# Changing a minibinder against a DUF2059 domain-containing protein

The target is a DUF2059 domain-containing protein from Gammaproteobacteria.

Target sequence: MKQTLMATVISLLISIPAHAGPDYDYFSHVLQLESRWARLSTKTIENYQLYLEKKGLYKNLTTEAKSGLREEIEALLKSRLTWDKVGERVVATIISACSDETLREFAKAYRNSGTETAVSAASKYLDCATEGVSRTIPIFQMEFKEAAPSLSRIAKKYRSK

Starting binder: NSKRFELVKKFIKNAKKLFERKPKKSSSEDSKEEIKEEIRFLKKLEKKAKKKFESATSSKGIFAKVLDFLFEIAYFFNNF

Folding the sequences together gives this model.
Amino acid sequence: MKQTLMATVISLLISIPAHAGPDYDYFSHVLQLESRWARLSTKTIENYQLYLEKKGLYKNLTTEAKSGLREEIEALLKSRLTWDKVGERVVATIISACSDETLREFAKAYRNSGTETAVSAASKYLDCATEGVSRTIPIFQMEFKEAAPSLSRIAKKYRSK
Amino acid sequence: NSKRFELVKKFIKNAKKLFERKPKKSSSEDSKEEIKEEIRFLKKLEKKAKKKFESATSSKGIFAKVLDFLFEIAYFFNNF
């Protein structure tokens, strides 16, 4: 009776844990994916701003208008790349590239192995992890593409002055 | 340590495979410059990885450096 009631309440309040499971949360934590994603996102947005500048987005604007436009575009792009918005997709993308066996070997070596065993396990993990991380690149491409109408609207606001 | 050296070689091999899969620009001059940038990145990555993996003293340190280099590759790939 107690187990059935607790399972019902959990199901009604928290539907995501079944998808996030212990392996999901564990690997997200040990790989520090939230903080690594935040740093990657910051650098990617900075590079995208340089691209927009080369394309003339900021041409003939006052210093004040240029600063304001840059800030609004940064806020727009950051809002689409928050961990709350994309984090489950990012983690799933990275983990799904690896077999369960490879992930178990990683976890075992990470917790309690000497450096020689860790090097061996890391070498095995590297192949699938490289693929997994590379598959996150389309996430940036999609979010920037979908932000384009809002970006255009923001830019028009600053140029109408 | 030959095992750590083999790990470095594997990083470089994987990075090369990603660049081979990347769509190339149609201009031959843009393609030549892109290839030069990729070679420079790979040489820098190899030098840095050799140094960092030689100094690692724990299993967690090894995995942290693997992750650092994986995201460094992702950063380069996202650079416009």
């Amino acid at each position: 009776m107690k187990q059935t009631l607790m399972a019902t309440v959990i199901s009604l309040l928290i539907s995501i844990p079944a998808h996030a499971g212990p392996d999901y949360d564990y690997f997200s934590h040990v790989l520090q994916l939230e903080s690594r994603w935040a740093r990657l996102s910051t650098k990617t947005i900075e590079n995208y701003q340089l691209y927009l500048e080369k394309k003339g987005l900021y041409k003939n604007l006052t210093t004040e208008a240029k600063s304001g436009l840059r800030e609004e575009i940064e806020a727009l792009l950051k809002s689409r790349l928050t961990w709350d918005k994309v984090g489950e997709r990012v983690v799933a993308t990275i983990i799904s590239a690896c077999s369960d066996e490879t992930l178990r070997e990683f976890a075992k070596a990470y917790r309690n192995s000497g450096t020689e065993t860790a090097v061996s396990a890391a070498s095995k993990y590297l192949d699938c992890a490289t693929e997994g991380v590379s598959r996150t690149i389309p996430i940036f491409q999609m979010e920037f593409k979908e932000a384009a109408p809002s970006l255009s609207r923001i830019a028009k606001k600053y140029r109408s002055k | 340590n030959s095992k750590r050296f083999e790990l470095v070689k594997k990083f470089i091999k994987n990075a090369k495979k990603l660049f081979e899969r990347k769509p190339k620009k149609s201009s031959s001059e843009d393609s030549k410059e892109e290839i030069k940038e990729e070679i420079r990145f790979l040489k820098k990555l190899e030098k840095k990885a050799k140094k960092k993996f030689e100094s690692a003293t724990s299993s967690k340190g090894i995995f942290a450096k693997v992750l650092d280099f994986l995201f460094e590759i992702a950063y380069f790939f996202n650079n416009f």

Every structure and binding outcome here comes from computational prediction, not measurement.

## Ala64→His

Q: Ala64, in the binder's third helix, only grazes target Arg36. What is the predicted binding consequence of Ala64→His?

A: Improvement. Histidine hydrogen-bonds to target Arg36, Tyr110 and the Val30 backbone, and rests against Leu31 and Gln32. Its polar ring probably reaches partners that alanine cannot. This variant becomes the running best.

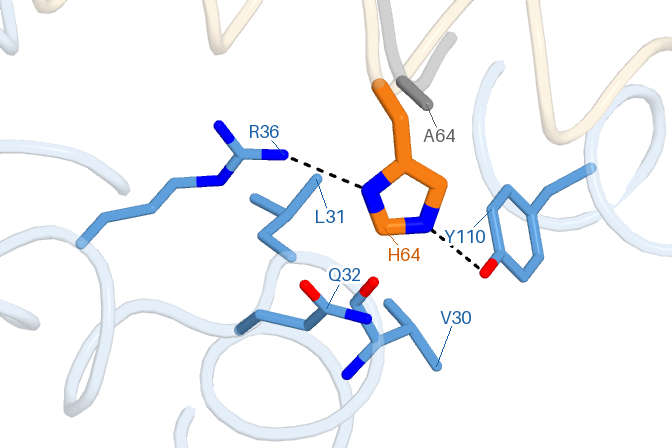
Ala64→His, with the old side chain gray, the new one orange, and target Val30, Leu31, Gln32, Arg36 and Tyr110 blue. The close-ups each come from a single predicted structure, whose polar contacts are dashed; the text goes by what most predictions agree on, which may be fewer bonds.

## Phe63→Leu

Q: Binder Phe63 nestles among target Phe106, Ala109, Tyr110, Ala118, Ala121, Ala122 and Tyr125. Should Phe63→Leu be considered a predicted downgrade?

A: Yes, a downgrade. Leucine no longer reaches target Ala118, Ala121 or Tyr125, and binder Ser59 loses its hydrogen bond to the target Tyr110 backbone. The smaller side chain likely underfills this hydrophobic pocket.

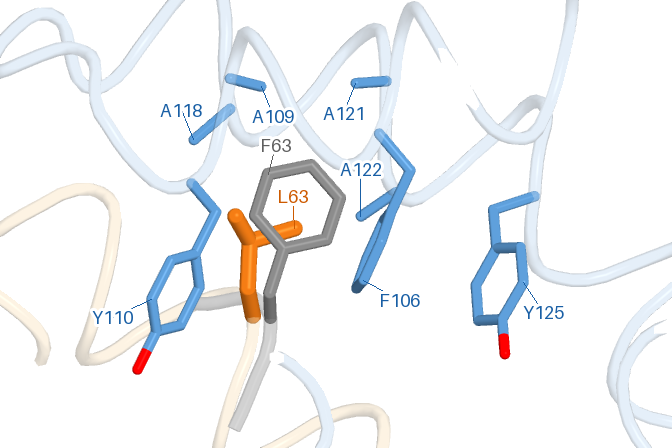
Phe63→Leu amid target Phe106, Ala109, Tyr110, Ala118, Ala121, Ala122 and Tyr125.

## Asp68→Asn/Phe77→Tyr

Q: In the binder's third helix, Asp68 forms a salt bridge with target Arg36, and Phe77 touches target Ile137. Is Asp68→Asn/Phe77→Tyr expected to hold the target more firmly than the running best?

A: No, less firmly. Tyrosine keeps the Ile137 contact, but asparagine offers Arg36 only a hydrogen bond, and binder His64 lets go of target Val30 and Leu31. Losing the charge pair is a plausible cause, though neither change is tested alone.

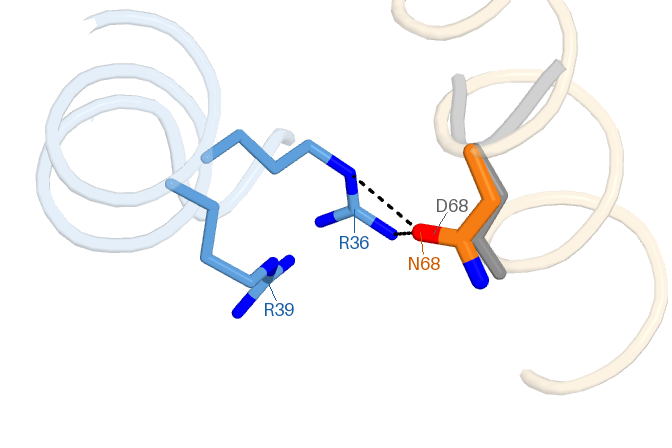
Asp68→Asn beside target Arg36 and Arg39.

## Phe11→Trp/Leu67→Val

Q: Phe11, in the binder's first helix, touches target Leu126, while Leu67, in the third, meets target Leu31, Arg36 and Tyr125. How does Phe11→Trp/Leu67→Val stack up against the running best on predicted binding?

A: Far behind it. Tryptophan still touches only Leu126, and valine misses Tyr125. Binder Lys10 and Phe71 also lose target Leu126 and Val133, respectively. Crowding by tryptophan or the lost Tyr125 contact could be responsible.

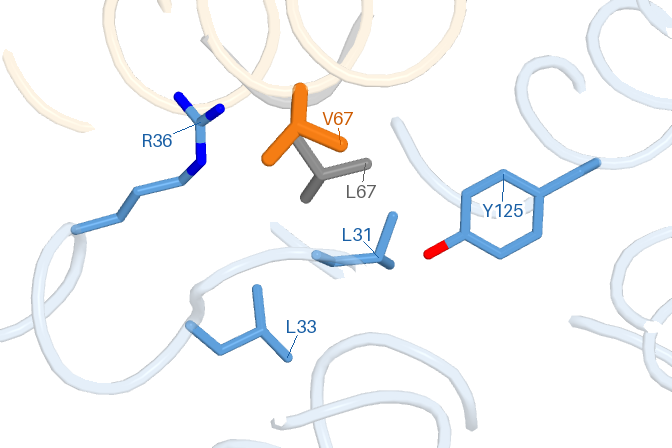
Leu67→Val near target Leu31, Leu33, Arg36 and Tyr125.

## Lys3→Leu/Leu18→Phe/Asp68→Leu

Q: Binder Lys3 brushes target Glu116 and Val119, Leu18 rests on target Thr130 and Ser134, and Asp68 pairs with target Arg36. What is the predicted binding consequence of Lys3→Leu/Leu18→Phe/Asp68→Leu?

A: Decline, and a steep one. The binder cannot be placed reliably, so there are no new contacts to read. Removing the salt bridge may contribute, but the three changes cannot be separated.

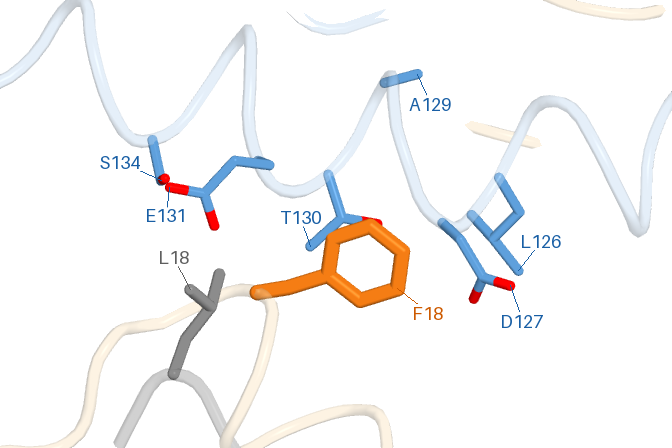
Leu18→Phe, laid onto the earlier design's pose, near target Leu126, Asp127, Ala129, Thr130, Glu131 and Ser134.

## Ile62→Asp

Q: Ile62, in the binder's third helix, lies against target Thr115 and Val119. Do the predictions make Ile62→Asp a downgrade?

A: Yes, a severe one, with no trustworthy arrangement of the complex. A carboxylate is probably costly against this largely nonpolar patch, and aspartate may also weaken the binder's helix.

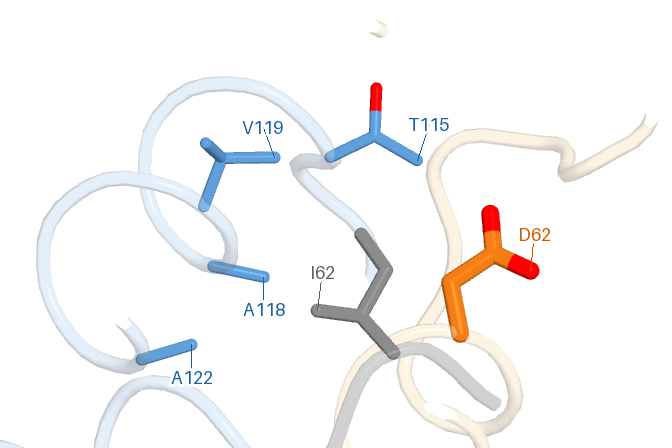
Ile62→Asp, laid onto the earlier design's pose, near target Thr115, Ala118, Val119 and Ala122.

## His64→Asn/Phe80→Gln

Q: Binder His64 contacts target Val30, Leu31, Gln32, Arg36 and Tyr110. Phe80, the binder's last residue, lies against target Thr44, Asn47, Tyr48, Tyr51 and Phe144. Does His64→Asn/Phe80→Gln leave the modelled target bound more firmly?

A: No, less firmly. Asparagine keeps only a backbone hydrogen bond with Arg36, and glutamine finds no lasting partner. Binder Asn79 now touches target Asn47, but that seems poor compensation for the loss of both rings, whose separate costs are unknown.

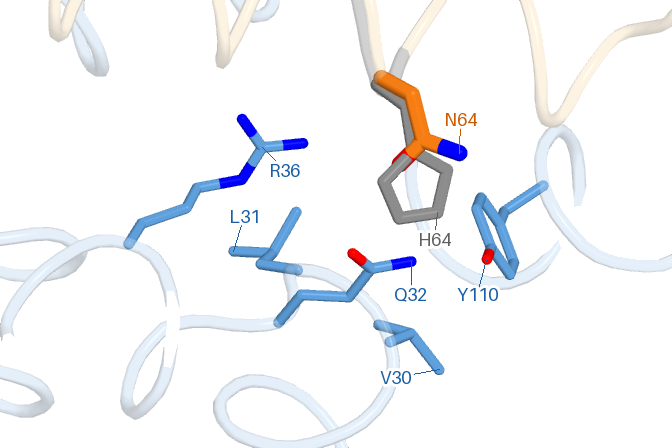
His64→Asn among target Val30, Leu31, Gln32, Arg36 and Tyr110.

## Phe71→Tyr

Q: Phe71, midway along the binder's contact face, sits among target Leu33, Arg36, Leu40 and Val133. Where does Phe71→Tyr stand against the running best on predicted binding?

A: Far behind it. Tyrosine loses Leu33 and Val133. Binder Lys10, Ser59 and His64 lose hydrogen bonds to the target backbone, although other contacts appear, including a salt bridge from binder Asp68 to target Arg39. The hydroxyl probably fits poorly in this greasy pocket and shifts the binder.

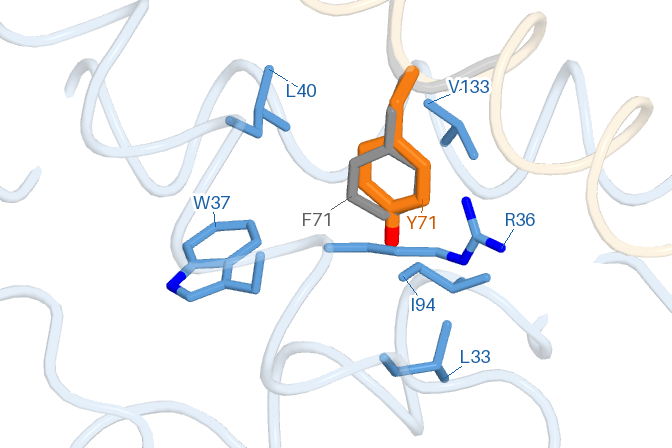
Phe71→Tyr among target Leu33, Arg36, Trp37, Leu40, Ile94 and Val133.

## Lys60→Tyr

Q: Lys60, early in the binder's third helix, leans on target Tyr110. What does Lys60→Tyr do to predicted binding?

A: Decline. Tyrosine keeps that contact and even adds a hydrogen bond to target Gln32, so the contacts do not explain the result.

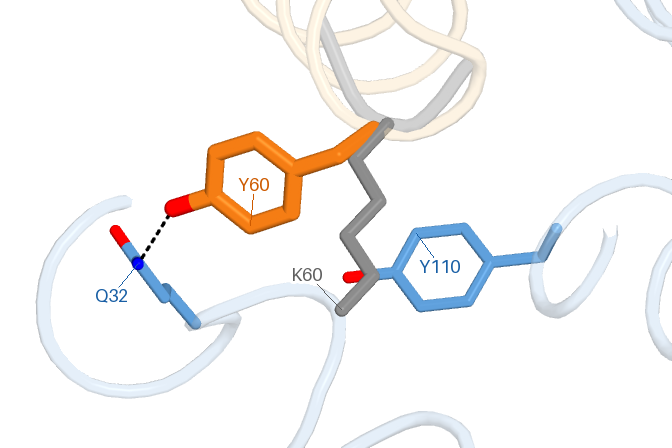
Lys60→Tyr beside target Gln32 and Tyr110.

## Leu70→Ile/Asn78→Ala

Q: Binder Leu70 rests on target Leu126, Ala129, Thr130 and Val133. Asn78, in the binder's tail, hydrogen-bonds with target Thr44 and, through backbone, Asn47. Is Leu70→Ile/Asn78→Ala a predicted downgrade?

A: Yes, a downgrade. Isoleucine keeps the same partners, while alanine merely touches Thr44. Binder Tyr75 and Phe80 slip off target Asn47, though binder Asn79 gains a hydrogen bond there. Alanine may be too small to steady the tail, but isoleucine's different branching could also matter.

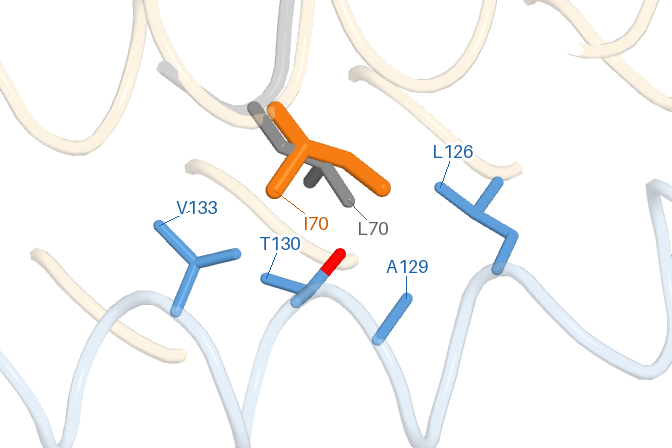
Leu70→Ile against target Leu126, Ala129, Thr130 and Val133.

## Lys25→Glu/Leu67→Thr

Q: Lys25, in a binder loop, has no lasting contact with the target, while binder Leu67 meets target Leu31, Arg36 and Tyr125. Is Lys25→Glu/Leu67→Thr expected to hold the target more firmly?

A: Yes, more firmly. Threonine gives up Leu31 but keeps Arg36 and hydrogen-bonds to Tyr125, which similarly sized valine cannot do with its side chain. Binder Val66 also meets Tyr125, and binder Lys10 gains contacts with target Ser123 and Asp127. The hydroxyl is a plausible cause, though Glu25, still without a partner, could act indirectly. This variant becomes the running best.

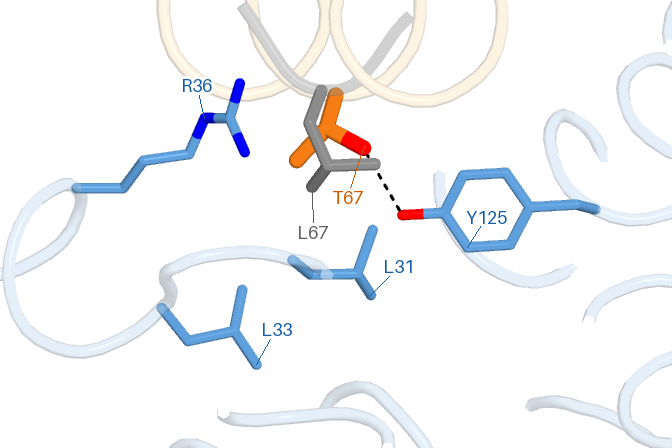
Leu67→Thr near target Leu31, Leu33, Arg36 and Tyr125.

## Asn79→Lys

Q: Asn79, in the binder's tail, makes only glancing contact with target Asn47. How does Asn79→Lys compare with the running best on predicted binding?

A: Roughly level. Lysine likewise just skims Asn47, suggesting that this side chain contributes little here. The running best keeps asparagine.

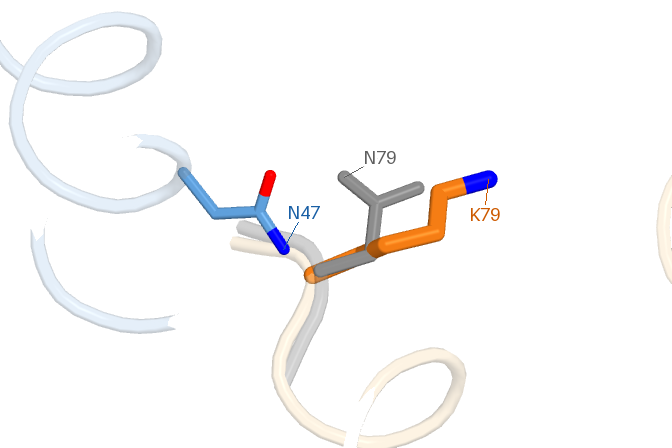
Asn79→Lys beside target Asn47.

## Lys60→Tyr, with Glu25 and Thr67

Q: Binder Lys60 still leans on target Tyr110. What is the predicted binding consequence of Lys60→Tyr in this background?

A: Decline. Tyrosine touches only Tyr110 this time. Binder Leu7 gains target Ala122, while binder Ser59 loses a hydrogen bond to the target Asn112 backbone. Two setbacks suggest that lysine's charge or flexibility suits this spot, although the contacts show no shared cause.

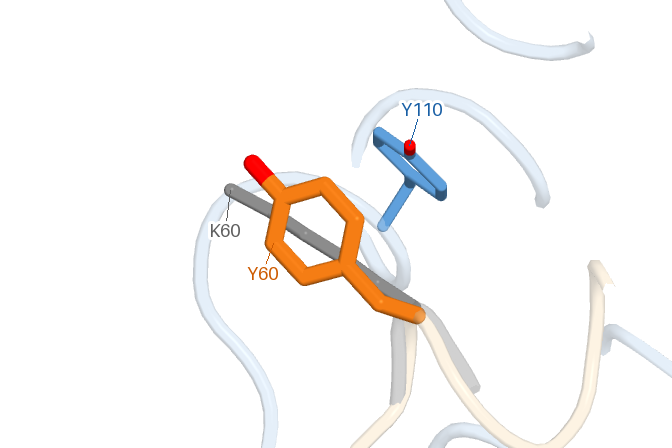
Lys60→Tyr beside target Tyr110.

## Arg4→Glu/Leu70→Met

Q: Arg4, in the binder's first helix, hydrogen-bonds to target Thr115, and binder Leu70 rests on target Leu126, Ala129, Thr130 and Val133. Should Arg4→Glu/Leu70→Met count as a predicted downgrade?

A: Yes, a downgrade. Glutamate has no stable partner, and methionine trades Thr130 for Tyr125. Binder Ser59 loses its hydrogen bonds to the backbone of target Ala109, Tyr110 and Asn112, while binder Tyr75 and Asn79 gain contacts. Either change might loosen the Ser59 end of the interface.

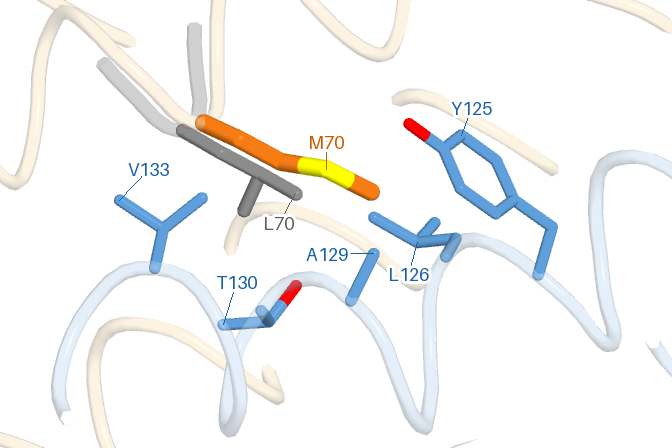
Leu70→Met against target Tyr125, Leu126, Ala129, Thr130 and Val133.

## Ala74→Thr

Q: Ala74, late in the binder's third helix, touches target Leu40. Is Ala74→Thr predicted to leave the target bound more firmly?

A: No, far less firmly. Threonine contacts target Val133 and Ile137 instead of Leu40, and binder Asn78 loses target Phe140. With these neighbors, the branched side chain may nudge the tail out of place.

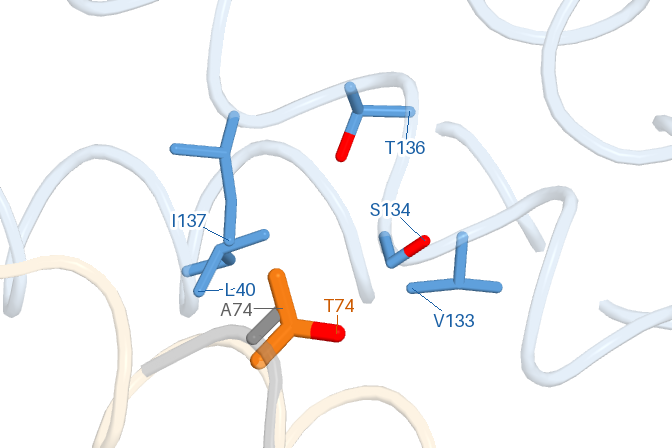
Ala74→Thr among target Leu40, Val133, Ser134, Thr136 and Ile137.

## Phe11→Leu/Ala74→Thr/Asn78→Met

Q: Binder Phe11 touches target Leu126, Ala74 touches target Leu40, and Asn78 hydrogen-bonds to target Thr44 and meets Phe140. How does Phe11→Leu/Ala74→Thr/Asn78→Met stack up on predicted binding?

A: Ahead of the running best, which it replaces. Leu11 keeps Leu126, which binder Leu7 and Asn14 now also touch. Thr74 meets target Val133, Ser134 and Ile137, while Met78 gives up the hydrogen bond but spans target Thr44, Ile137 and Phe140. Some contacts go, including binder Leu70's with Val133.

Since Thr74 alone is strongly unfavorable, the gain appears to depend on one or both companions. Flexible, nonpolar methionine may preserve the Phe140 contact that asparagine loses beside threonine, or smaller Leu11 may let the first helix settle.

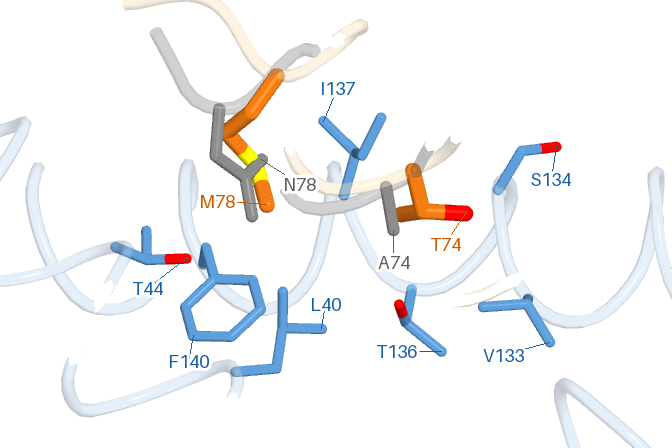
Asn78→Met and Ala74→Thr among target Leu40, Thr44, Val133, Ser134, Thr136, Ile137 and Phe140.

## The resulting design

The best design overall carries Phe11→Leu/Lys25→Glu/Ala64→His/Leu67→Thr/Ala74→Thr/Asn78→Met. It is predicted to bind far better than the starting binder, with a confidently modelled interface.

Final binder: NSKRFELVKKLIKNAKKLFERKPKESSSEDSKEEIKEEIRFLKKLEKKAKKKFESATSSKGIFHKVTDFLFEITYFFMNF

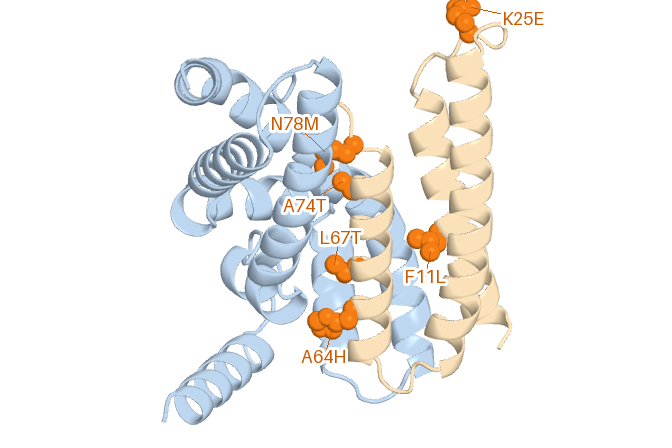
The whole final complex, with the target pale blue, the binder pale orange, and side chains that differ from the start as orange spheres.

## What this target wants from a binder

The predictions favor a third helix anchored by nonpolar side chains: Phe63 in the pocket around target Phe106 and Tyr110, Phe71 against target Leu33, Leu40 and Val133, and isoleucine retained at binder position 62. Leu70 and the tail's Phe80 extend this surface, though their replacements are tested only in pairs.

Between the anchors, the predictions favor matched polar groups. Binder His64 bonds to target Val30, Arg36 and Tyr110, Thr67 to target Tyr125, and Asp68 to target Arg36, while Ser59 holds the target backbone. The binder's first helix adds Leu7 and Leu11 against target Leu126, with Lys3, Lys10 and Arg21 pairing with target Glu116, Asp127 and Glu131.

In the binder, the predictions argue against aspartate at 62, leucine at 63, and tyrosine at 60 or 71. Both variants that remove the charge at 68 also fall behind, though each carries other changes. Thr74 is disfavored alone and appears in a favored design only alongside Leu11 and Met78, so it is best judged together with them.